An arginine stood out on one helix of the target, a DUF6036 domain-containing protein, with a tyrosine and a histidine on either side and a hydrophobic loop nearby. A 93-residue minibinder was edited against this site. All structures and binding effects described here were computed, and none was measured.

Target sequence: MGNVFNDDFRDFIRALNNHNVEYILVGGYAVILHGYRRVTGDMDIWVNRTKENYYKLARAFHEFRLPLFDMTEEKFLDVNSADVFSYGRPPVSIDIITELKGVEFNYAFSQAQLFEEEGLKIRFIHLNNLIEAKKAAGRHKDLDDIEKLTSDE

Starting binder: MSEGYRRVVNFVPREPMDSSEIRARLRELAREGRIEELLRLADEEGYDVSFALYDPSGEKVWYRAVDEGEAERISEEELEELRRLLREARLVQ

The two are predicted to dock like this:
Amino acid sequence: MGNVFNDDFRDFIRALNNHNVEYILVGGYAVILHGYRRVTGDMDIWVNRTKENYYKLARAFHEFRLPLFDMTEEKFLDVNSADVFSYGRPPVSIDIITELKGVEFNYAFSQAQLFEEEGLKIRFIHLNNLIEAKKAAGRHKDLDDIEKLTSDE
Amino acid sequence: MSEGYRRVVNFVPREPMDSSEIRARLRELAREGRIEELLRLADEEGYDVSFALYDPSGEKVWYRAVDEGEAERISEEELEELRRLLREARLVQ
Repeated sequence: MGNVFNDDFRDFIRALNNHNVEYILVGGYAVILHGYRRVTGDMDIWVNRTKENYYKLARAFHEFRLPLFDMTEEKFLDVNSADVFSYGRPPVSIDIITELKGVEFNYAFSQAQLFEEEGLKIRFIHLNNLIEAKKAAGRHKDLDDIEKLTSDE
Repeated sequence: MSEGYRRVVNFVPREPMDSSEIRARLRELAREGRIEELLRLADEEGYDVSFALYDPSGEKVWYRAVDEGEAERISEEELEELRRLLREARLVQ
């Protein structure tokens, strides 16, 4: 099996790790890491919505040479504004997510699993939490993902 | 002409701080094209600065970071380049 992530995505994850950002990989890549093939163009990163974590994330962005753009501290911490900040275009499209419906961050973070690729450790959402999040979202693609993820084959 | 290009200046604090007043001052210096004062204040107040240029398709085509202690090593040619970029920069925080 070849590598799951391209160089840019691995460099971004390395920057997150280097700055101790509290993050969990979710979305399509998390489905892939749980063993199911699918096409995905976005790297979906769920981050803890705290002031301290915002500054860690900002340092990681700086290491990765990616300006913050519209992701100000105020917008990041505001539970009533956007909960997704998007960067770039495929294949380097990165989504920073501050809220995931149906799942609490600190619990999911404590349950998160580790995947390793080329010496890089990548924290990703536990299967149970992924299923809970997809049930809460309830979209057609999420229901398809749930079916695949609950098949023990 | 640089039509459709986006110029970005980003101020990144090195540690958490109550920094709204300093960021406002840095943005003011950027708007006034006062690059030397901007870089000095940023370094003294604990900010790294990045300058980026994006083409109309959204691809980053130029980048320069000025991190802790680096302002004194910037050449006069680079300072003039940064001054030109500041004229049209968007501040992202």

That arginine, Arg59, formed a salt bridge with binder Asp48 and hydrogen bonds with the backbone of the binder's first strand. The same strand continued across target Pro67 and Phe69. The starting binder served as the first running best.

The first variant was P16F/D48E/D67Y. Binder Pro16, in a loop, had rested on target Tyr55, while Asp48 on the second strand met Arg59 and His62, and loop residue Asp67 hydrogen-bonded to His62. It seemed that these edits left predicted affinity far lower. The binder could no longer be placed reliably, so no contacts showed which edit was responsible.

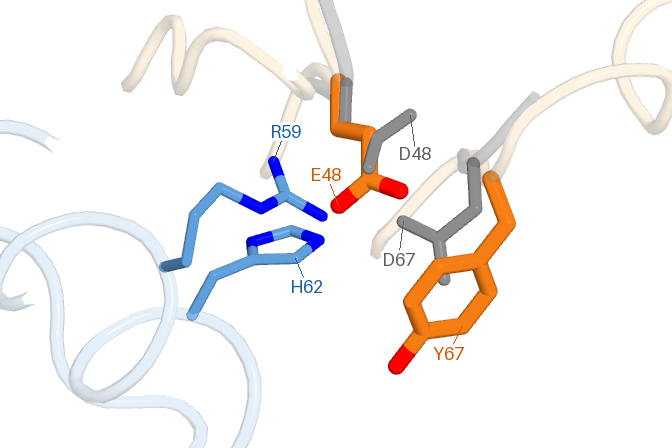
D67Y and D48E overlaid on the earlier pose near target Arg59 and His62, with old side chains gray, new ones orange and target residues blue. Only one of the repeated predictions is pictured each time, with dashes for its possible hydrogen bonds; the text counts only contacts that most of the models share.

K60E changed a binder loop lysine that hydrogen-bonded to the backbone of target Arg65, close to that residue's positive charge. Compared with the running best, this binder showed a large loss of predicted affinity. Glu60 gained a salt bridge with Arg65 but lacked the backbone bond. That bond, which a glutamate side chain cannot donate, may have mattered more than pairing the charges.

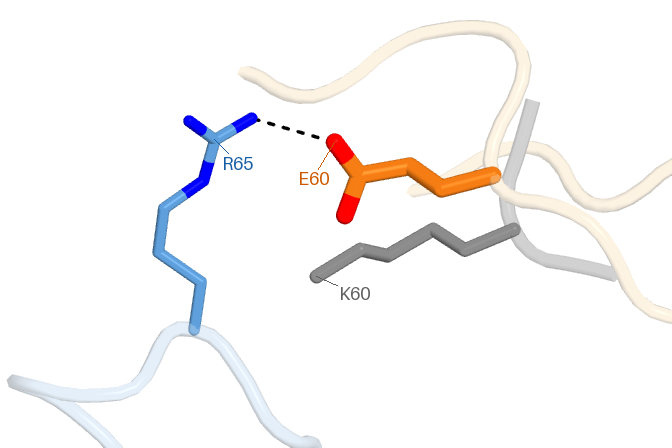
K60E beside target Arg65.

E15F replaced a binder loop glutamate that only grazed target Tyr55. The substitution sharply reduced computed affinity. No dependable pose emerged, and so faint an original contact did not explain the loss.

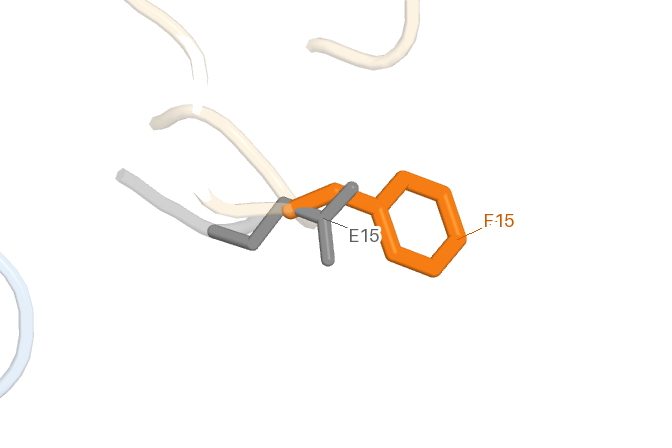
E15F overlaid on the earlier pose.

P13I altered a first-strand proline that lay against target Tyr55 and hydrogen-bonded through its backbone to Arg59. The edit appeared to leave modelled affinity much lower. The binder's placement became uncertain, perhaps because proline's ring had held the backbone in a shape suited to Arg59.

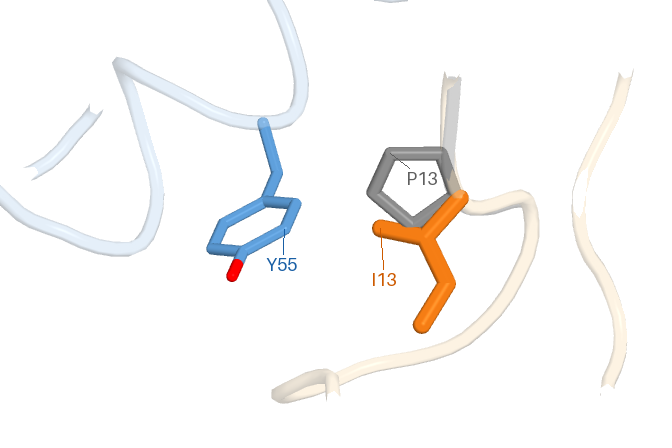
P13I overlaid on the earlier pose, with target Tyr55.

N10Q/V12I/R23E came next. On the binder's first strand, Asn10 had touched target Pro67, and Val12 had sat against Ala58, Arg59 and His62. Arg23, in its first helix, had brushed Tyr55. Relative to the running best, the variant gained predicted affinity and took its place. Gln10 additionally reached target Leu68 and hydrogen-bonded to its backbone, Ile12 kept the valine's contacts, and Glu23 made no lasting contact. Glutamine's longer reach plausibly helped, though no edit was isolated.

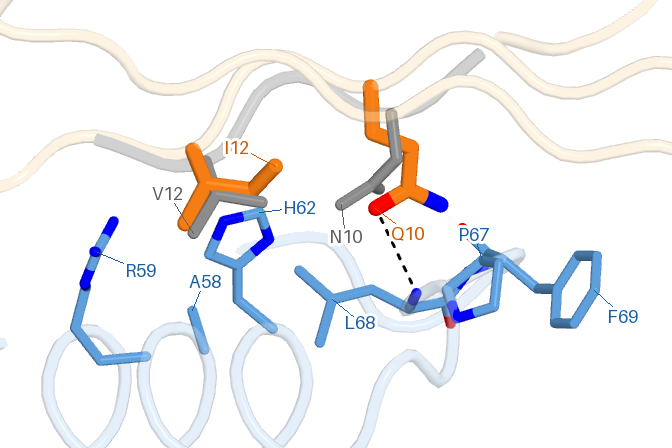
V12I and N10Q with target Ala58, Arg59, His62, Pro67, Leu68 and Phe69.

M17R/I35P/S57D changed two binder loop residues, Met17 and Ser57, whose backbones hydrogen-bonded to target Tyr55 and Arg89 respectively, plus Ile35, off the interface in the second helix. Together the substitutions were about neutral for computed affinity and were not kept. Arg17 merely skimmed target Lys51, as Asp57 did Arg89, suggesting that the former bonds were dispensable or their loss was offset.

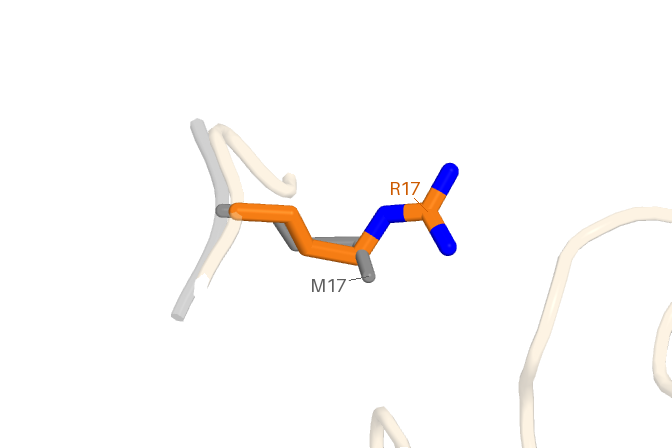
M17R, with no target residue near enough to draw.

Q10E edited the binder glutamine that lay against target Pro67 and Leu68 and bonded to the Leu68 backbone. It seemed to leave predicted affinity higher, and the variant became the running best. Glu10 retained those contacts and also hydrogen-bonded to the backbone of target Phe69. A carboxylate accepts hydrogen bonds at both oxygens, which probably suited the backbone NH groups of this loop.

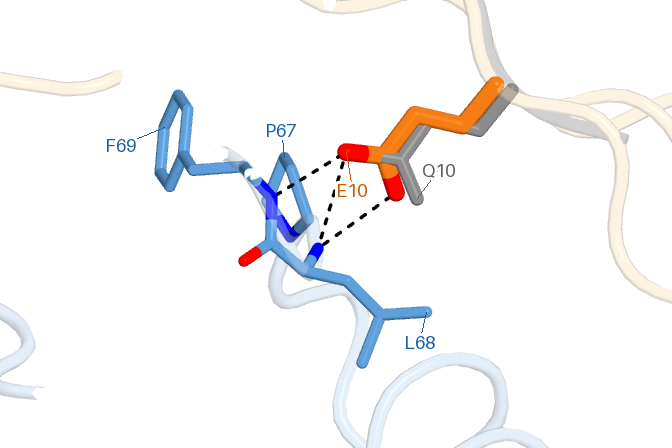
Q10E with target Pro67, Leu68 and Phe69.

P16I replaced the binder loop proline resting on target Tyr55. Against the running best, this binder showed essentially no change in modelled affinity and was set aside. Ile16 spread across target Lys51, Glu52 and Tyr55. The wider contact may have been balanced by the loss of proline's rigidity.

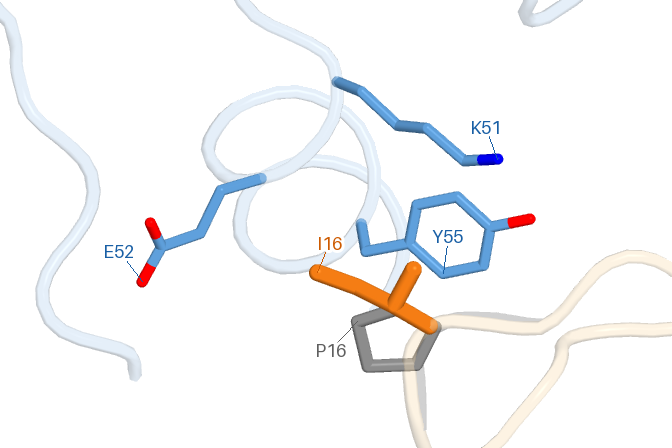
P16I with target Lys51, Glu52 and Tyr55.

P16I/I22V/G33A combined that edit beside target Tyr55 with changes at binder Ile22, in the first helix, and Gly33, in a loop, neither in steady contact with the target. The substitutions greatly reduced predicted affinity. Ile16 sat as it had alone, but binder Val8 lost touch with target Pro67. Since P16I alone was neutral, one or both added edits probably disturbed the binder's own structure.

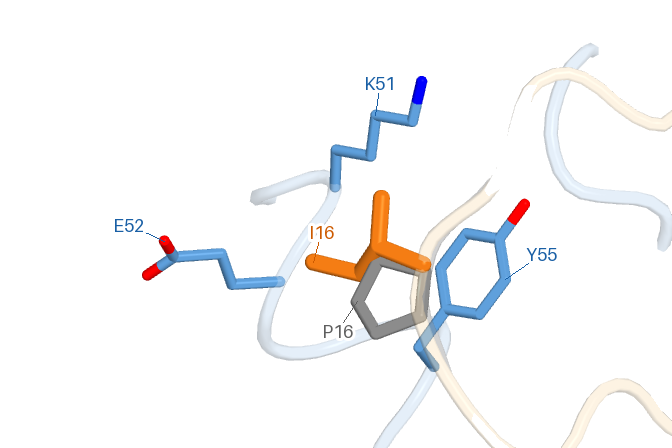
P16I in the combined variant, with target Lys51, Glu52 and Tyr55.

K60Q returned to the binder lysine bonded to the backbone of target Arg65. It appeared to leave computed affinity where it was, and lysine stayed. Gln60 preserved the bond. Alongside K60E, this suggested that the position needed a hydrogen-bond donor more than a positive charge.

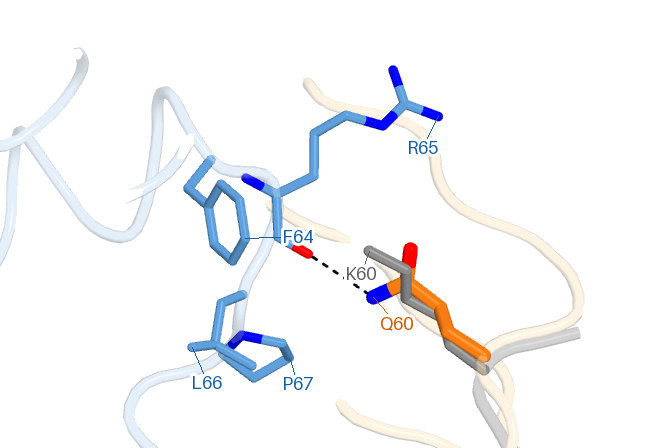
K60Q with target Phe64, Arg65, Leu66 and Pro67.

P13T/D48S/Y63H touched three binder strands. Pro13 had met target Tyr55 and Arg59, Asp48 had met Arg59 and His62, and Tyr63 had leaned on Arg65. In comparison to the running best, the variant showed a steep loss of predicted affinity. It gave no trustworthy pose. Changing Arg59's partners was a plausible cause, but the edits could not be separated.

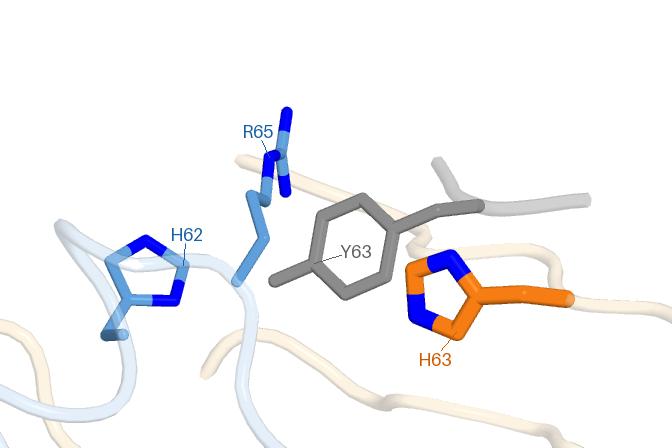
Y63H with target His62 and Arg65.

E76R reversed a charge in the binder's third helix, outside the interface. The substitution was roughly neutral for modelled affinity and was not adopted. Arg76 also made no persistent target contact, which likely explained the indifference.

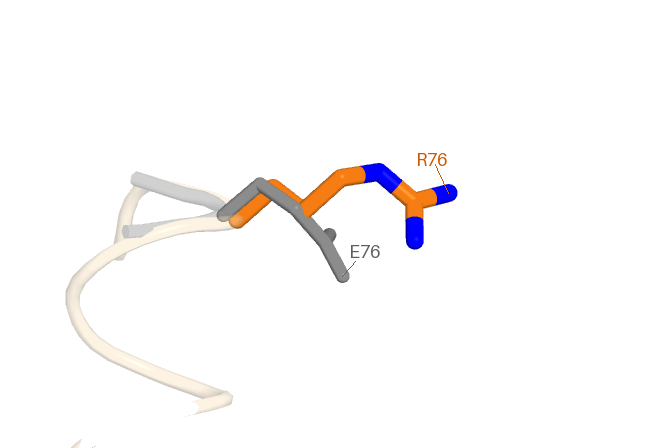
E76R, with no target residue within drawing range.

R6M/D48E/Y54F involved the binder's first two strands. Arg6 had lain on target Phe69, Tyr54 had covered Pro67 and Phe69, and Asp48 had paired with Arg59 beside His62. These edits seemed to leave predicted affinity far lower. Met6 and Phe54 kept their predecessors' contacts, but Glu48 retained only His62, and binder Ile12 and Pro13 lost their hold on Arg59. The longer acid may have stopped positioning that arginine against the first strand, although D48E was never tested alone.

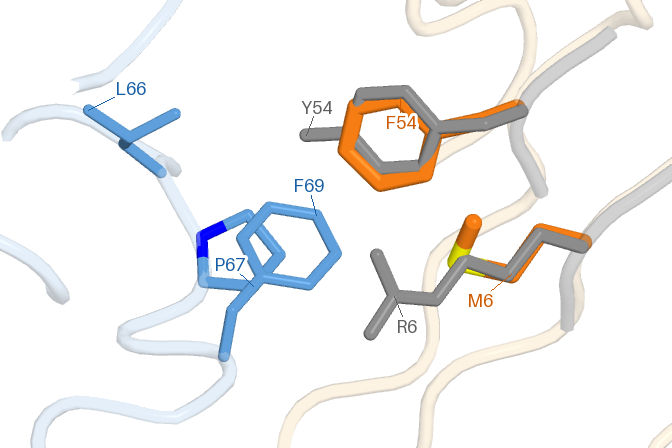
Y54F and R6M with target Leu66, Pro67 and Phe69.

Y54P replaced the second-strand tyrosine covering target Pro67 and Phe69. Beside the running best, this binder showed a large drop in computed affinity. The pose shifted and Pro54 made no stable target contact. Binder Ala52 now met Pro67, while Arg6 and Val8 came away from the target loop. Proline removed both an aromatic ring and a backbone NH, probably costing hydrophobic cover and distorting the sheet.

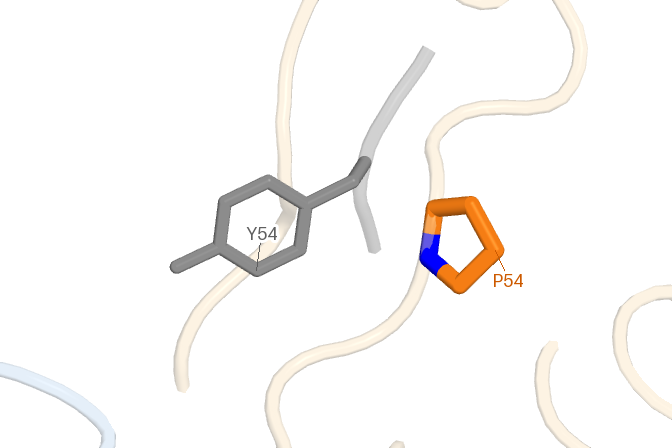
Y54P, with the old binder overlaid on the new pose.

R7L/P16I/D67N changed binder Arg7, a first-strand residue without steady target contact, along with Pro16 on target Tyr55 and Asp67, hydrogen-bonded to His62. The substitutions enhanced predicted affinity and were carried forward. Leu7 stayed off the target, Ile16 again spanned Lys51, Glu52 and Tyr55, and Asn67 kept the His62 bond, while binder Arg6 left Phe69. P16I alone had been neutral, so the gain presumably involved the other edits, though the contacts did not explain how.

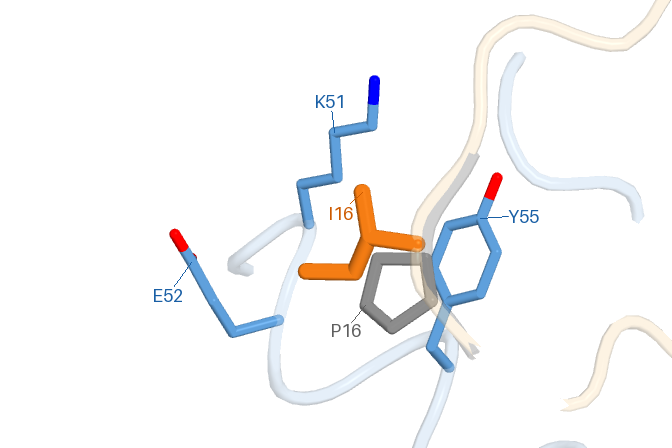
P16I against target Lys51, Glu52 and Tyr55.

V8I enlarged a first-strand valine lying on target Pro67 and Phe69. It appeared to leave modelled affinity about unchanged, and valine was retained. Ile8 touched the same residues, so the extra carbon apparently added little.

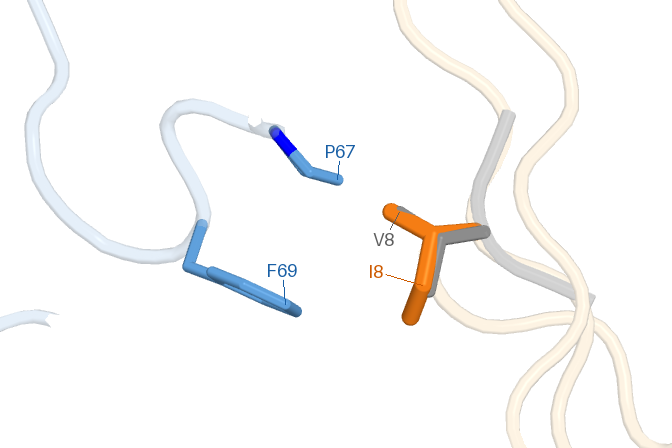
V8I with target Pro67 and Phe69.

The best design overall carried R7L/N10E/V12I/P16I/R23E/D67N. It had a confidently modelled interface and was predicted to bind far better than the start.

Final binder: MSEGYRLVVEFIPREIMDSSEIEARLRELAREGRIEELLRLADEEGYDVSFALYDPSGEKVWYRAVNEGEAERISEEELEELRRLLREARLVQ

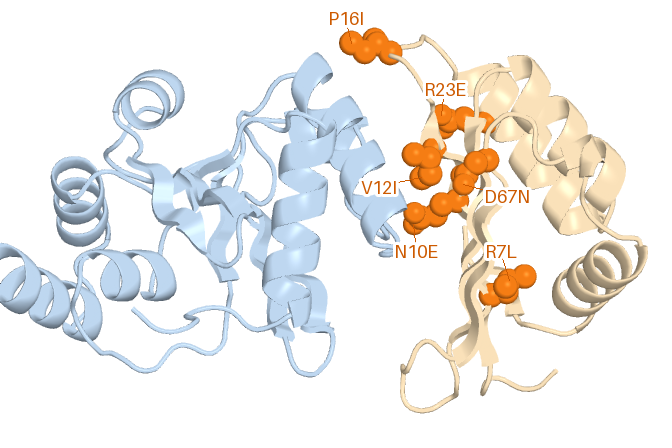
The whole final complex, with the target pale blue, the binder pale orange and side chains that differ from the start as orange spheres.

The predictions favored a binder that engaged both the target's helix and its neighbouring loop. At the loop, the clearest preference was glutamate at binder position 10, bonding to the backbone of target Leu68 and Phe69. Valine or isoleucine at 8 and tyrosine at 54 covered Pro67 and Phe69, and a donor at 60, lysine or glutamine, met the Arg65 backbone. At the helix, favored designs surrounded target Arg59 with a branched hydrophobic residue at binder position 12, proline at 13 and aspartate at 48, the last supported only by combined edits. Proline or isoleucine at 16 covered Tyr55, and aspartate or asparagine at 67 bonded to His62. The predictions argued against glutamate at binder position 60, proline at 54, phenylalanine at 15 and edits that loosened the hold on Arg59, and they gave no assurance that changes away from the interface were harmless.